# Side-chain changes in a nanobody against RelE

The starting design was a 115-residue nanobody modelled against RelE, the mRNA-degrading toxin of the bacterial RelBE toxin-antitoxin system. Nothing here was measured: every structure and every effect on binding is a prediction.

Target sequence: MSFEIIAIDEFQKELKKLLKKYPSLKEEIFQLGNSLMENPKQGKPIGKDCYKIRLQIKSKGKGKSSGGRIITHVFFSGQTVFLLTIYDKSEKENISEVRINELLKKLKI

Starting nanobody: QLQLVESGGGLVQAGGSMRLSCAASRNVVFSIIGWHRQAPGKQRELVAKILGNETNYADSVKGRFTISRDNTKNTVYLQMNSLKVEDTAVYYCAAKQKKNPTAYWGQGTQVTVSS

A model of the two together, with the target as the first chain:
């Protein structure tokens, strides 16, 4: 039994920005989405059924450890994983609880 | 849930072109989006589908039809060129995710190709 994957508008807006800089991210996000359909609880739990997933951005240039972060919410009763937002680790280390709550309010569940 | 609304159908002469649109009520970036068609008295058939960058076409439309997507508009397109009378049908947009049995369907748009 697999989960449905829904990227909310915030996630798509941020992903569009990152794709302009890092075109390889498109395939990396697609593969992660496929994985989440079978394994929804990936990443570090950060409360409220939300997870922080580390993502390697292969086109982020030379060298190592250029990473992205994805915040998810798992709606277990509806068998849905919401992709809330994505960000470049070099731009943001953590996401605030206030921001997570704002994103959760945008879900129609 | 997910709502799909087709548009762009109508009457066109054989040899002409037409573009269908499928507007989704939310992004469908992780969905297989398909165009299907059903001519009167016939079974509904897959015409084209897209998943990520991968596209697939029925043999009867290869080289004439092109499926594409614009994720910023939550819209999938079917560009239909070199239209034939046998392309006349109601065209439906559908979305499903891999291994999820649930599929979402639009209400359809009529395409009529006259000689």
């Amino acid at each position: 039994m697999s989960f449905e994957i829904i990227a909310i508008d915030e996630f798509q807006k941020e992903l569009k920005k990152l794709l302009k800089k890092y075109p390889s991210l498109k395939e990396e996000i697609f593969q992660l989405g496929n994985s989440l359909m079978e394994n929804p609880k990936q990443g570090k739990p950060i409360g409220k059924d939300c997870y922080k997933i580390r993502l390697q951005i292969k086109s982020k240039g030379k060298g190592k450890s250029s990473g992205g972060r994805i915040i998810t919410h798992v709606f277990f009763s509806g068998q849905t994983v919401f992709l809330l937002t994505i960000y470049d680790k070099s731009e943001k280390e953590n996401i605030s609880e206030v921001r997570i709550n704002e994103l959760l309010k945008k879900l129609k569940i | 849930q997910l709502q799909l609304v087709e548009s762009g159908g109508g009457l066109v002469q054989a040899g002409g072109s037409m573009r269908l649109s499928c507007a989704a009520s939310r992004n469908v970036v992780f969905s297989i989006i398909g165009w299907h068609r059903q001519a009167p008295g016939k079974q509904r058939e897959l015409v084209a589908k897209i998943l990520g960058n991968e596209t697939n076409y029925a043999d009867s439309v290869k080289g004439r039809f092109t499926i594409s997507r614009d994720n910023t508009k939550n819209t999938v397109y079917l560009q239909m060129n070199s239209l034939k009378v046998e392309d006349t049908a109601v065209y439906y947009c559908a979305a499903k995710q891999k291994k999820n049995p649930t599929a979402y369907w639009g209400q359809g748009t009529q395409v009529t190709v006259s000689s």

Numbering runs sequentially along each chain, without an antibody scheme. In the nanobody's CDR1, Arg26 formed a salt bridge with target Glu4, Asn27 hydrogen-bonded to the backbone of target Ala7, and Phe30 sat in a hydrophobic patch. In CDR2, Leu51 lay against target Phe30 and Asn53 hydrogen-bonded to target Lys26. From CDR3, Gln97 reached the target strand carrying Ile5. Each design was made from the best one so far, called the template.

1. The mutation p.Gln97Phe replaced a glutamine that touched target Glu4, Ile5 and Met37 and hydrogen-bonded to the Ile5 backbone. Predicted affinity showed a steep decline from the template. No reliable binding pose emerged, perhaps because phenylalanine is bulkier and cannot supply that hydrogen bond.

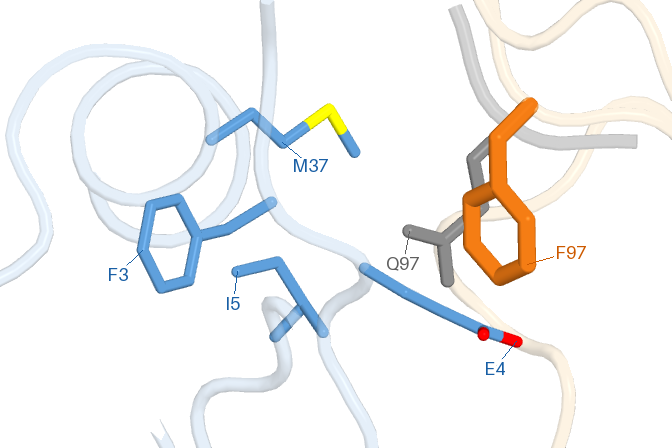
The p.Gln97Phe variant laid onto the template's pose, with the old side chain gray, the new one orange, and target Phe3, Glu4, Ile5 and Met37 blue. The close-ups each come from a single predicted structure, whose polar contacts are dashed; only those that persist from model to model count as bonds in the text.

2. With p.Leu51Lys, the leucine resting against target Phe30 became a lysine. This pushed predicted binding sharply downward. The nanobody could not be placed with confidence, and a charge beside that aromatic ring was probably costly.

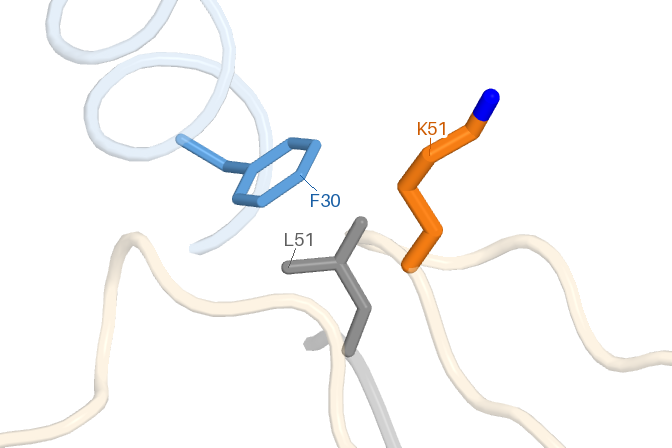
The p.Leu51Lys site beside target Phe30.

3. The mutation p.Val29Leu lengthened a CDR1 residue that only grazed target Ala7, Gln12 and Phe30. Its computed effect was to improve binding, and this design became the template. Leucine brushed target Ala7, Phe11, Leu15 and Phe30, while binder Tyr104 gained a hydrogen bond to target Glu4. The extra reach toward hydrophobic residues may have helped, though those contacts were light.

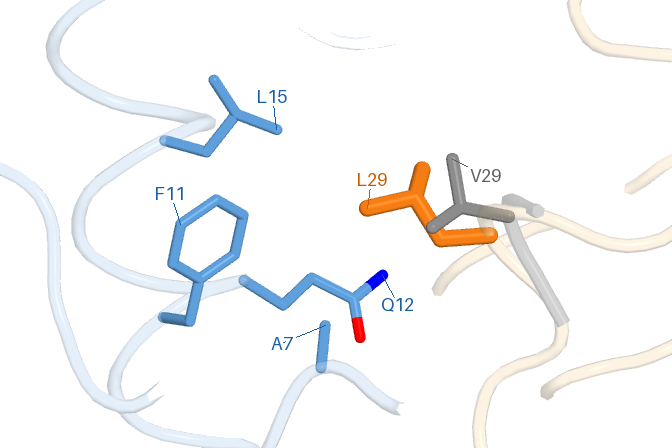
The p.Val29Leu site with target Ala7, Phe11, Gln12 and Leu15.

4. In p.Arg26Lys, lysine replaced the arginine that paired with target Glu4 and leaned on target Ile6. Predicted affinity went far down. Lysine held no lasting contact, and binder Tyr104 lost its bond to Glu4. Positive charge alone seemed insufficient without arginine's longer reach and broad guanidinium group.

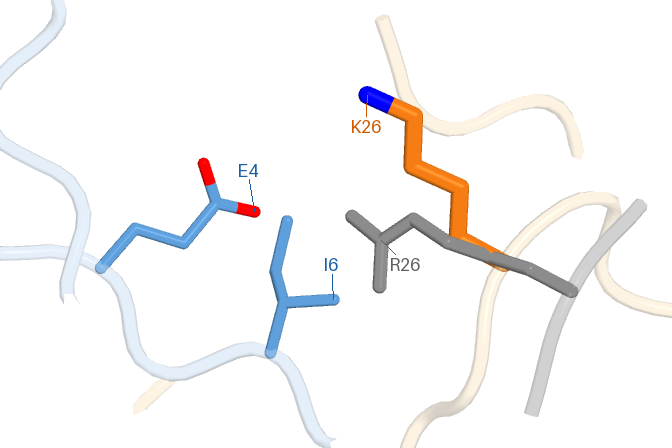
Target Glu4 and Ile6 around p.Arg26Lys.

5. The mutation p.Phe30Tyr added a hydroxyl to the binder ring nestled among target Ile5, Ile29, Phe30, Gly33 and Leu83. The prediction was a large decline in affinity from the template. No dependable pose was found, suggesting that this greasy patch had little room for a polar group.

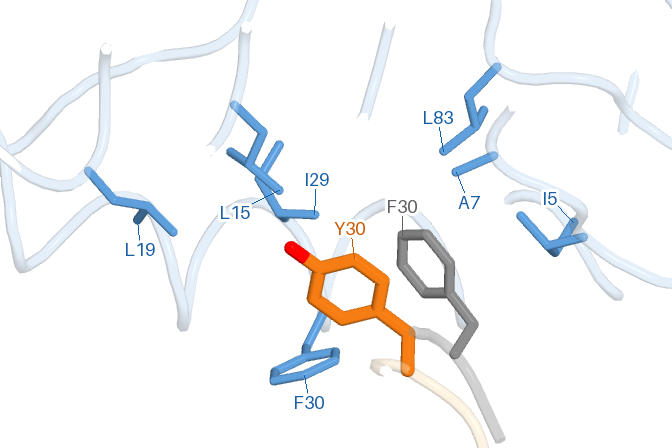
The p.Phe30Tyr variant laid onto the template's pose, among target residues including Ile5, Ile29, Phe30 and Leu83.

6. With p.Arg26His, histidine took over the position contacting target Glu4 and Ile6. Basically, modelled binding dropped a long way. The Ile6 contact survived, but the salt bridge vanished, as did the bond from binder Asn27 to target Ala7. Short and mostly neutral, histidine was probably a poor partner for the glutamate.

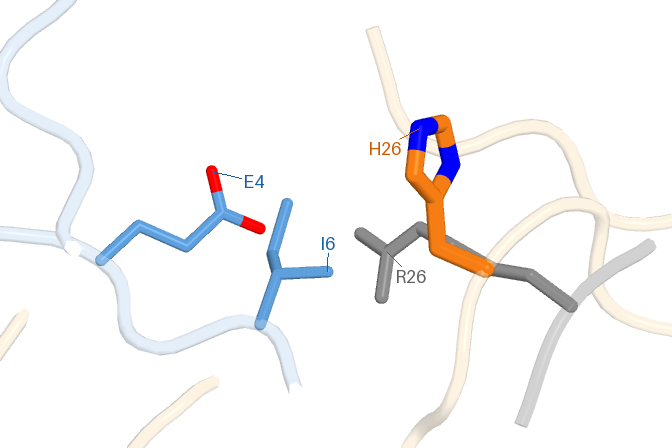
The p.Arg26His site with target Glu4 and Ile6.

7. The mutation p.Leu29Thr changed the leucine that skimmed target Ala7, Phe11, Leu15 and Phe30. What it did to predicted binding was reduce it greatly. The pose became uncertain. Threonine is shaped much like the earlier valine, so its polarity is the likelier culprit.

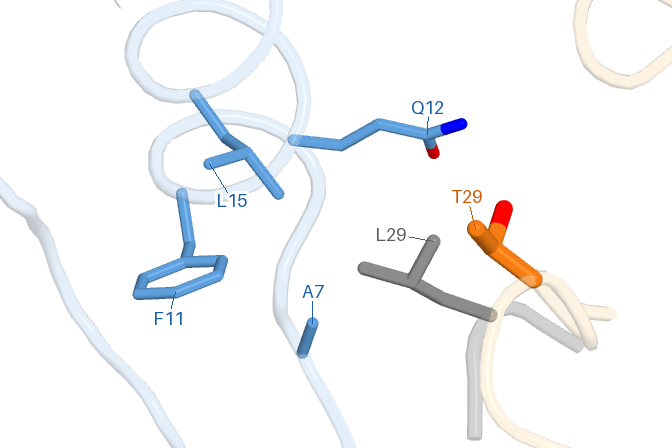
The p.Leu29Thr variant laid onto the template's pose, near target Ala7, Phe11, Gln12 and Leu15.

8. In p.Gln97Tyr, tyrosine replaced the glutamine that bonded to the backbone of target Ile5 and touched target Met37. Predicted affinity fell heavily. The model settled on no convincing pose. Tyrosine can form hydrogen bonds, but its rigid ring presumably could not put the hydroxyl where the amide had been.

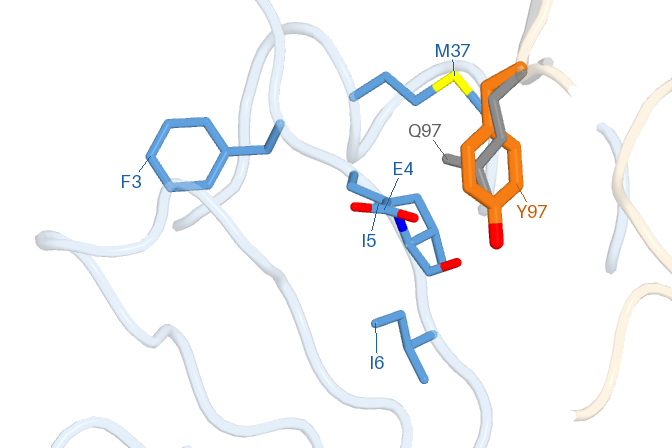
The p.Gln97Tyr variant laid onto the template's pose, beside target Phe3 through Ile6 and Met37.

9. The mutation p.Lys99Ser shortened a CDR3 lysine that touched target Glu38 and bonded through its own backbone to target Ser2. Computed affinity showed a decline from the template. Serine contacted target Ser2 and Met37 and bonded to the backbone of target Phe3. Binder Asn71, Thr72 and Lys98 also gained contacts, but losing the Glu38 contact and binder Tyr104's bond to target Glu4 may have mattered more.

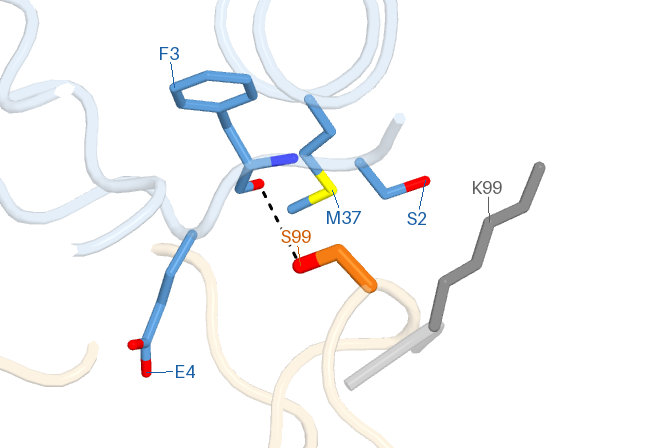
The p.Lys99Ser site, with the old binder laid onto the new pose, near target Ser2, Phe3, Glu4 and Met37.

10. With p.Leu29Gln, an amide replaced the leucine lightly touching target Ala7, Phe11, Leu15 and Phe30. This drove expected binding steeply downward. There was no trustworthy pose, and as with threonine, a polar group seemed ill suited to these nonpolar neighbours.

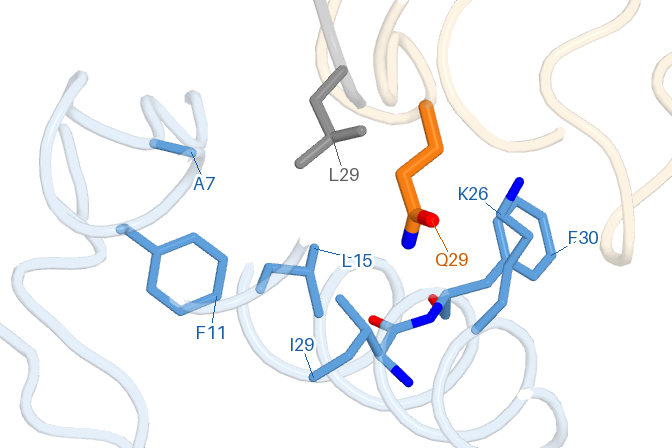
The p.Leu29Gln site among target residues including Ala7, Phe11, Leu15 and Phe30.

11. The mutation p.Leu51Tyr changed a leucine that, in the current template, no longer made steady target contact. Its predicted effect was to improve binding, and Tyr51 joined Leu29 in the template. The tyrosine lay against target Phe30 and hydrogen-bonded to target Asn34. Binder Lys98 and Lys99 also met Asn34, and binder Asn100 bonded to the backbone of target Phe3. Unlike lysine, a neutral ring with a polar tip apparently suited both Phe30 and Asn34.

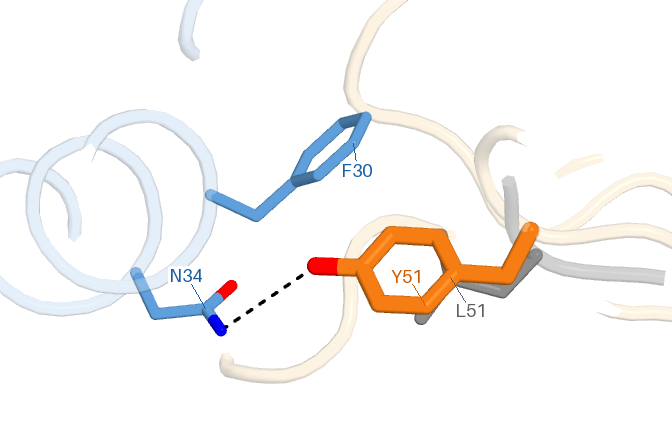
Target Phe30 and Asn34 around p.Leu51Tyr.

12. In p.Asn100Asp, the asparagine bonded to the backbone of target Phe3 became an acid. Predicted affinity went down sharply. That bond disappeared, and the aspartate sat close to target Glu4. Repulsion between the like charges probably contributed, despite a new salt bridge from binder Lys99 to target Glu38.

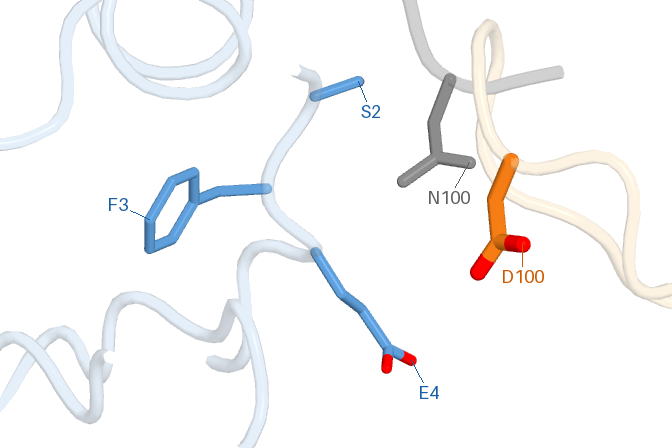
The p.Asn100Asp site with target Ser2, Phe3 and Glu4.

13. The mutation p.Leu29Ala trimmed the leucine, which now rested against target Phe11. Modelled affinity registered a large decline from the template. Alanine merely grazed target Phe30, and binder Asn27 lost its bond to target Ala7. A methyl group was likely too small to fill the space.

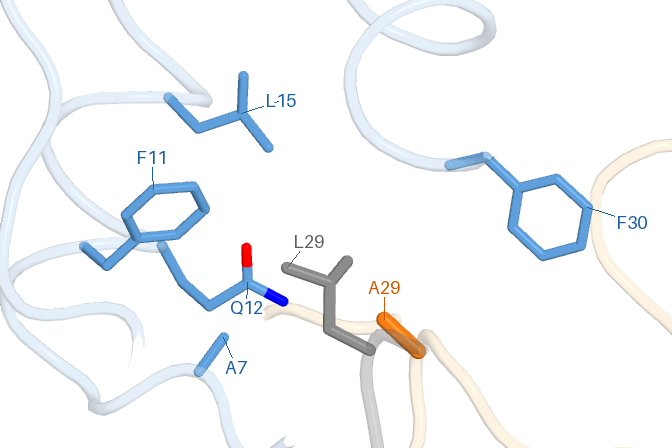
The p.Leu29Ala site with target Ala7, Phe11, Gln12, Leu15 and Phe30.

14. With p.Pro101Asp, aspartate replaced a CDR3 proline in faint contact with target Ser2. Basically, predicted binding plunged. Aspartate found no stable partner, binder Lys98 and Lys99 left target Asn34, and Lys99 lost its backbone bond to target Ser2. Proline's rigidity may have been holding the loop in shape, though the added charge could also have hurt.

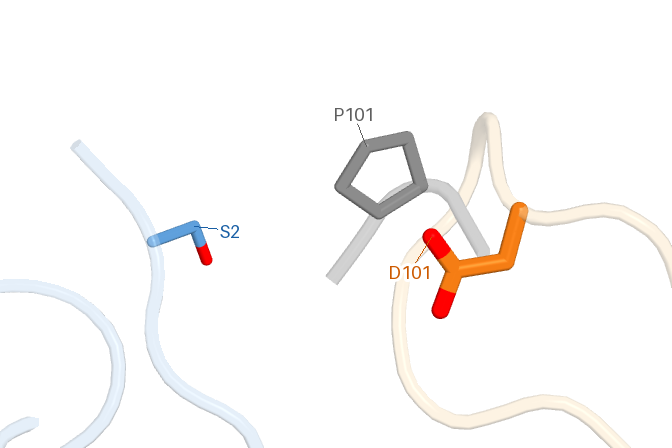
The p.Pro101Asp site beside target Ser2.

15. The mutation p.Gln97Met exchanged the glutamine contacting target Ile5 and Met37 for a nonpolar chain of similar size. Its effect on computed binding was to reduce it severely. Methionine touched target Glu4 but made no bond to the Ile5 backbone, and binder Arg26 lost its salt bridge. Alongside the aromatic variants, this suggested that the amide itself mattered.

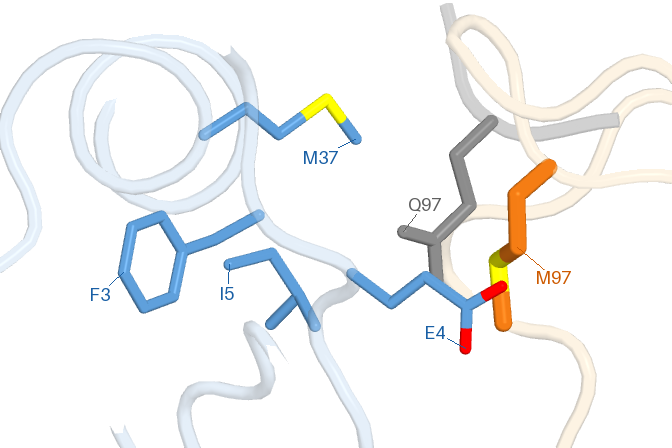
Target Phe3, Glu4, Ile5 and Met37 around p.Gln97Met.

16. In p.Asn100Tyr, the asparagine bonded to the backbone of target Phe3 became aromatic. Predicted affinity went up, and the mutation was kept. Tyrosine gave up that bond but lay across target Ser2, Phe3 and Glu4. Binder Asn27 gained a hydrogen bond to target Gln12, and binder Lys99 a salt bridge to target Glu38. That bridge had also appeared with aspartate, so broad, uncharged contact is the more plausible explanation.

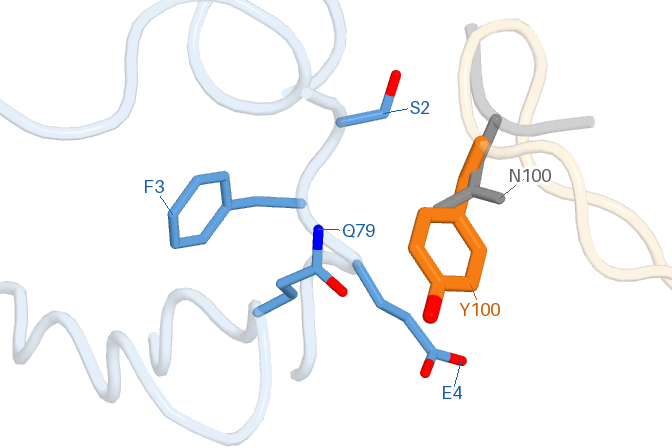
The p.Asn100Tyr site with target Ser2, Phe3, Glu4 and Gln79.

The best design overall was p.Val29Leu/p.Leu51Tyr/p.Asn100Tyr, with a confidently modelled interface and far better predicted binding than the start.

Its sequence: QLQLVESGGGLVQAGGSMRLSCAASRNVLFSIIGWHRQAPGKQRELVAKIYGNETNYADSVKGRFTISRDNTKNTVYLQMNSLKVEDTAVYYCAAKQKKYPTAYWGQGTQVTVSS

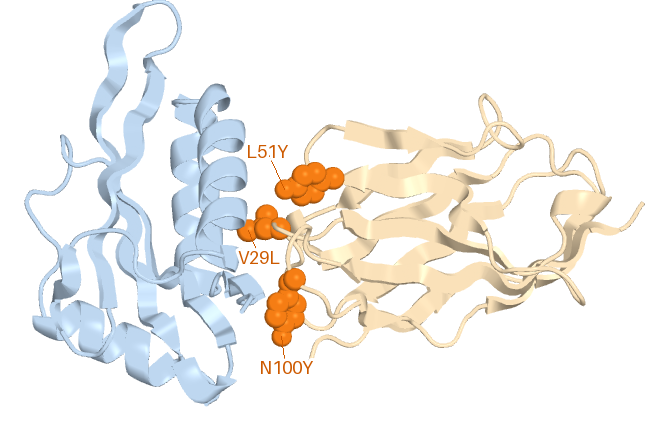
The whole final complex, with the target pale blue, the binder pale orange, and side chains that differ from the start as orange spheres.

Against RelE, the predictions favor a binder that grips the target's N-terminal strand with specific polar groups: Arg26 paired with target Glu4, and the amides of Gln97 and Asn27 bonded to the backbone of target Ile5 and Ala7. The adjoining hydrophobic surface is best served by phenylalanine at binder position 30 and leucine at 29. Tyrosine is favored at binder position 51, where it reaches target Asn34, and at 100, where it covers target Ser2 through Glu4, with binder Lys99 and Pro101 retained on either side.

On the binder, the predictions argue against polar or very small residues at 29, a hydroxyl at 30, lysine at 51, and aspartate at 100 or 101. They also discourage trusting resemblance: neither lysine's matching charge at 26 nor methionine's matching size at 97 preserved the modelled binding.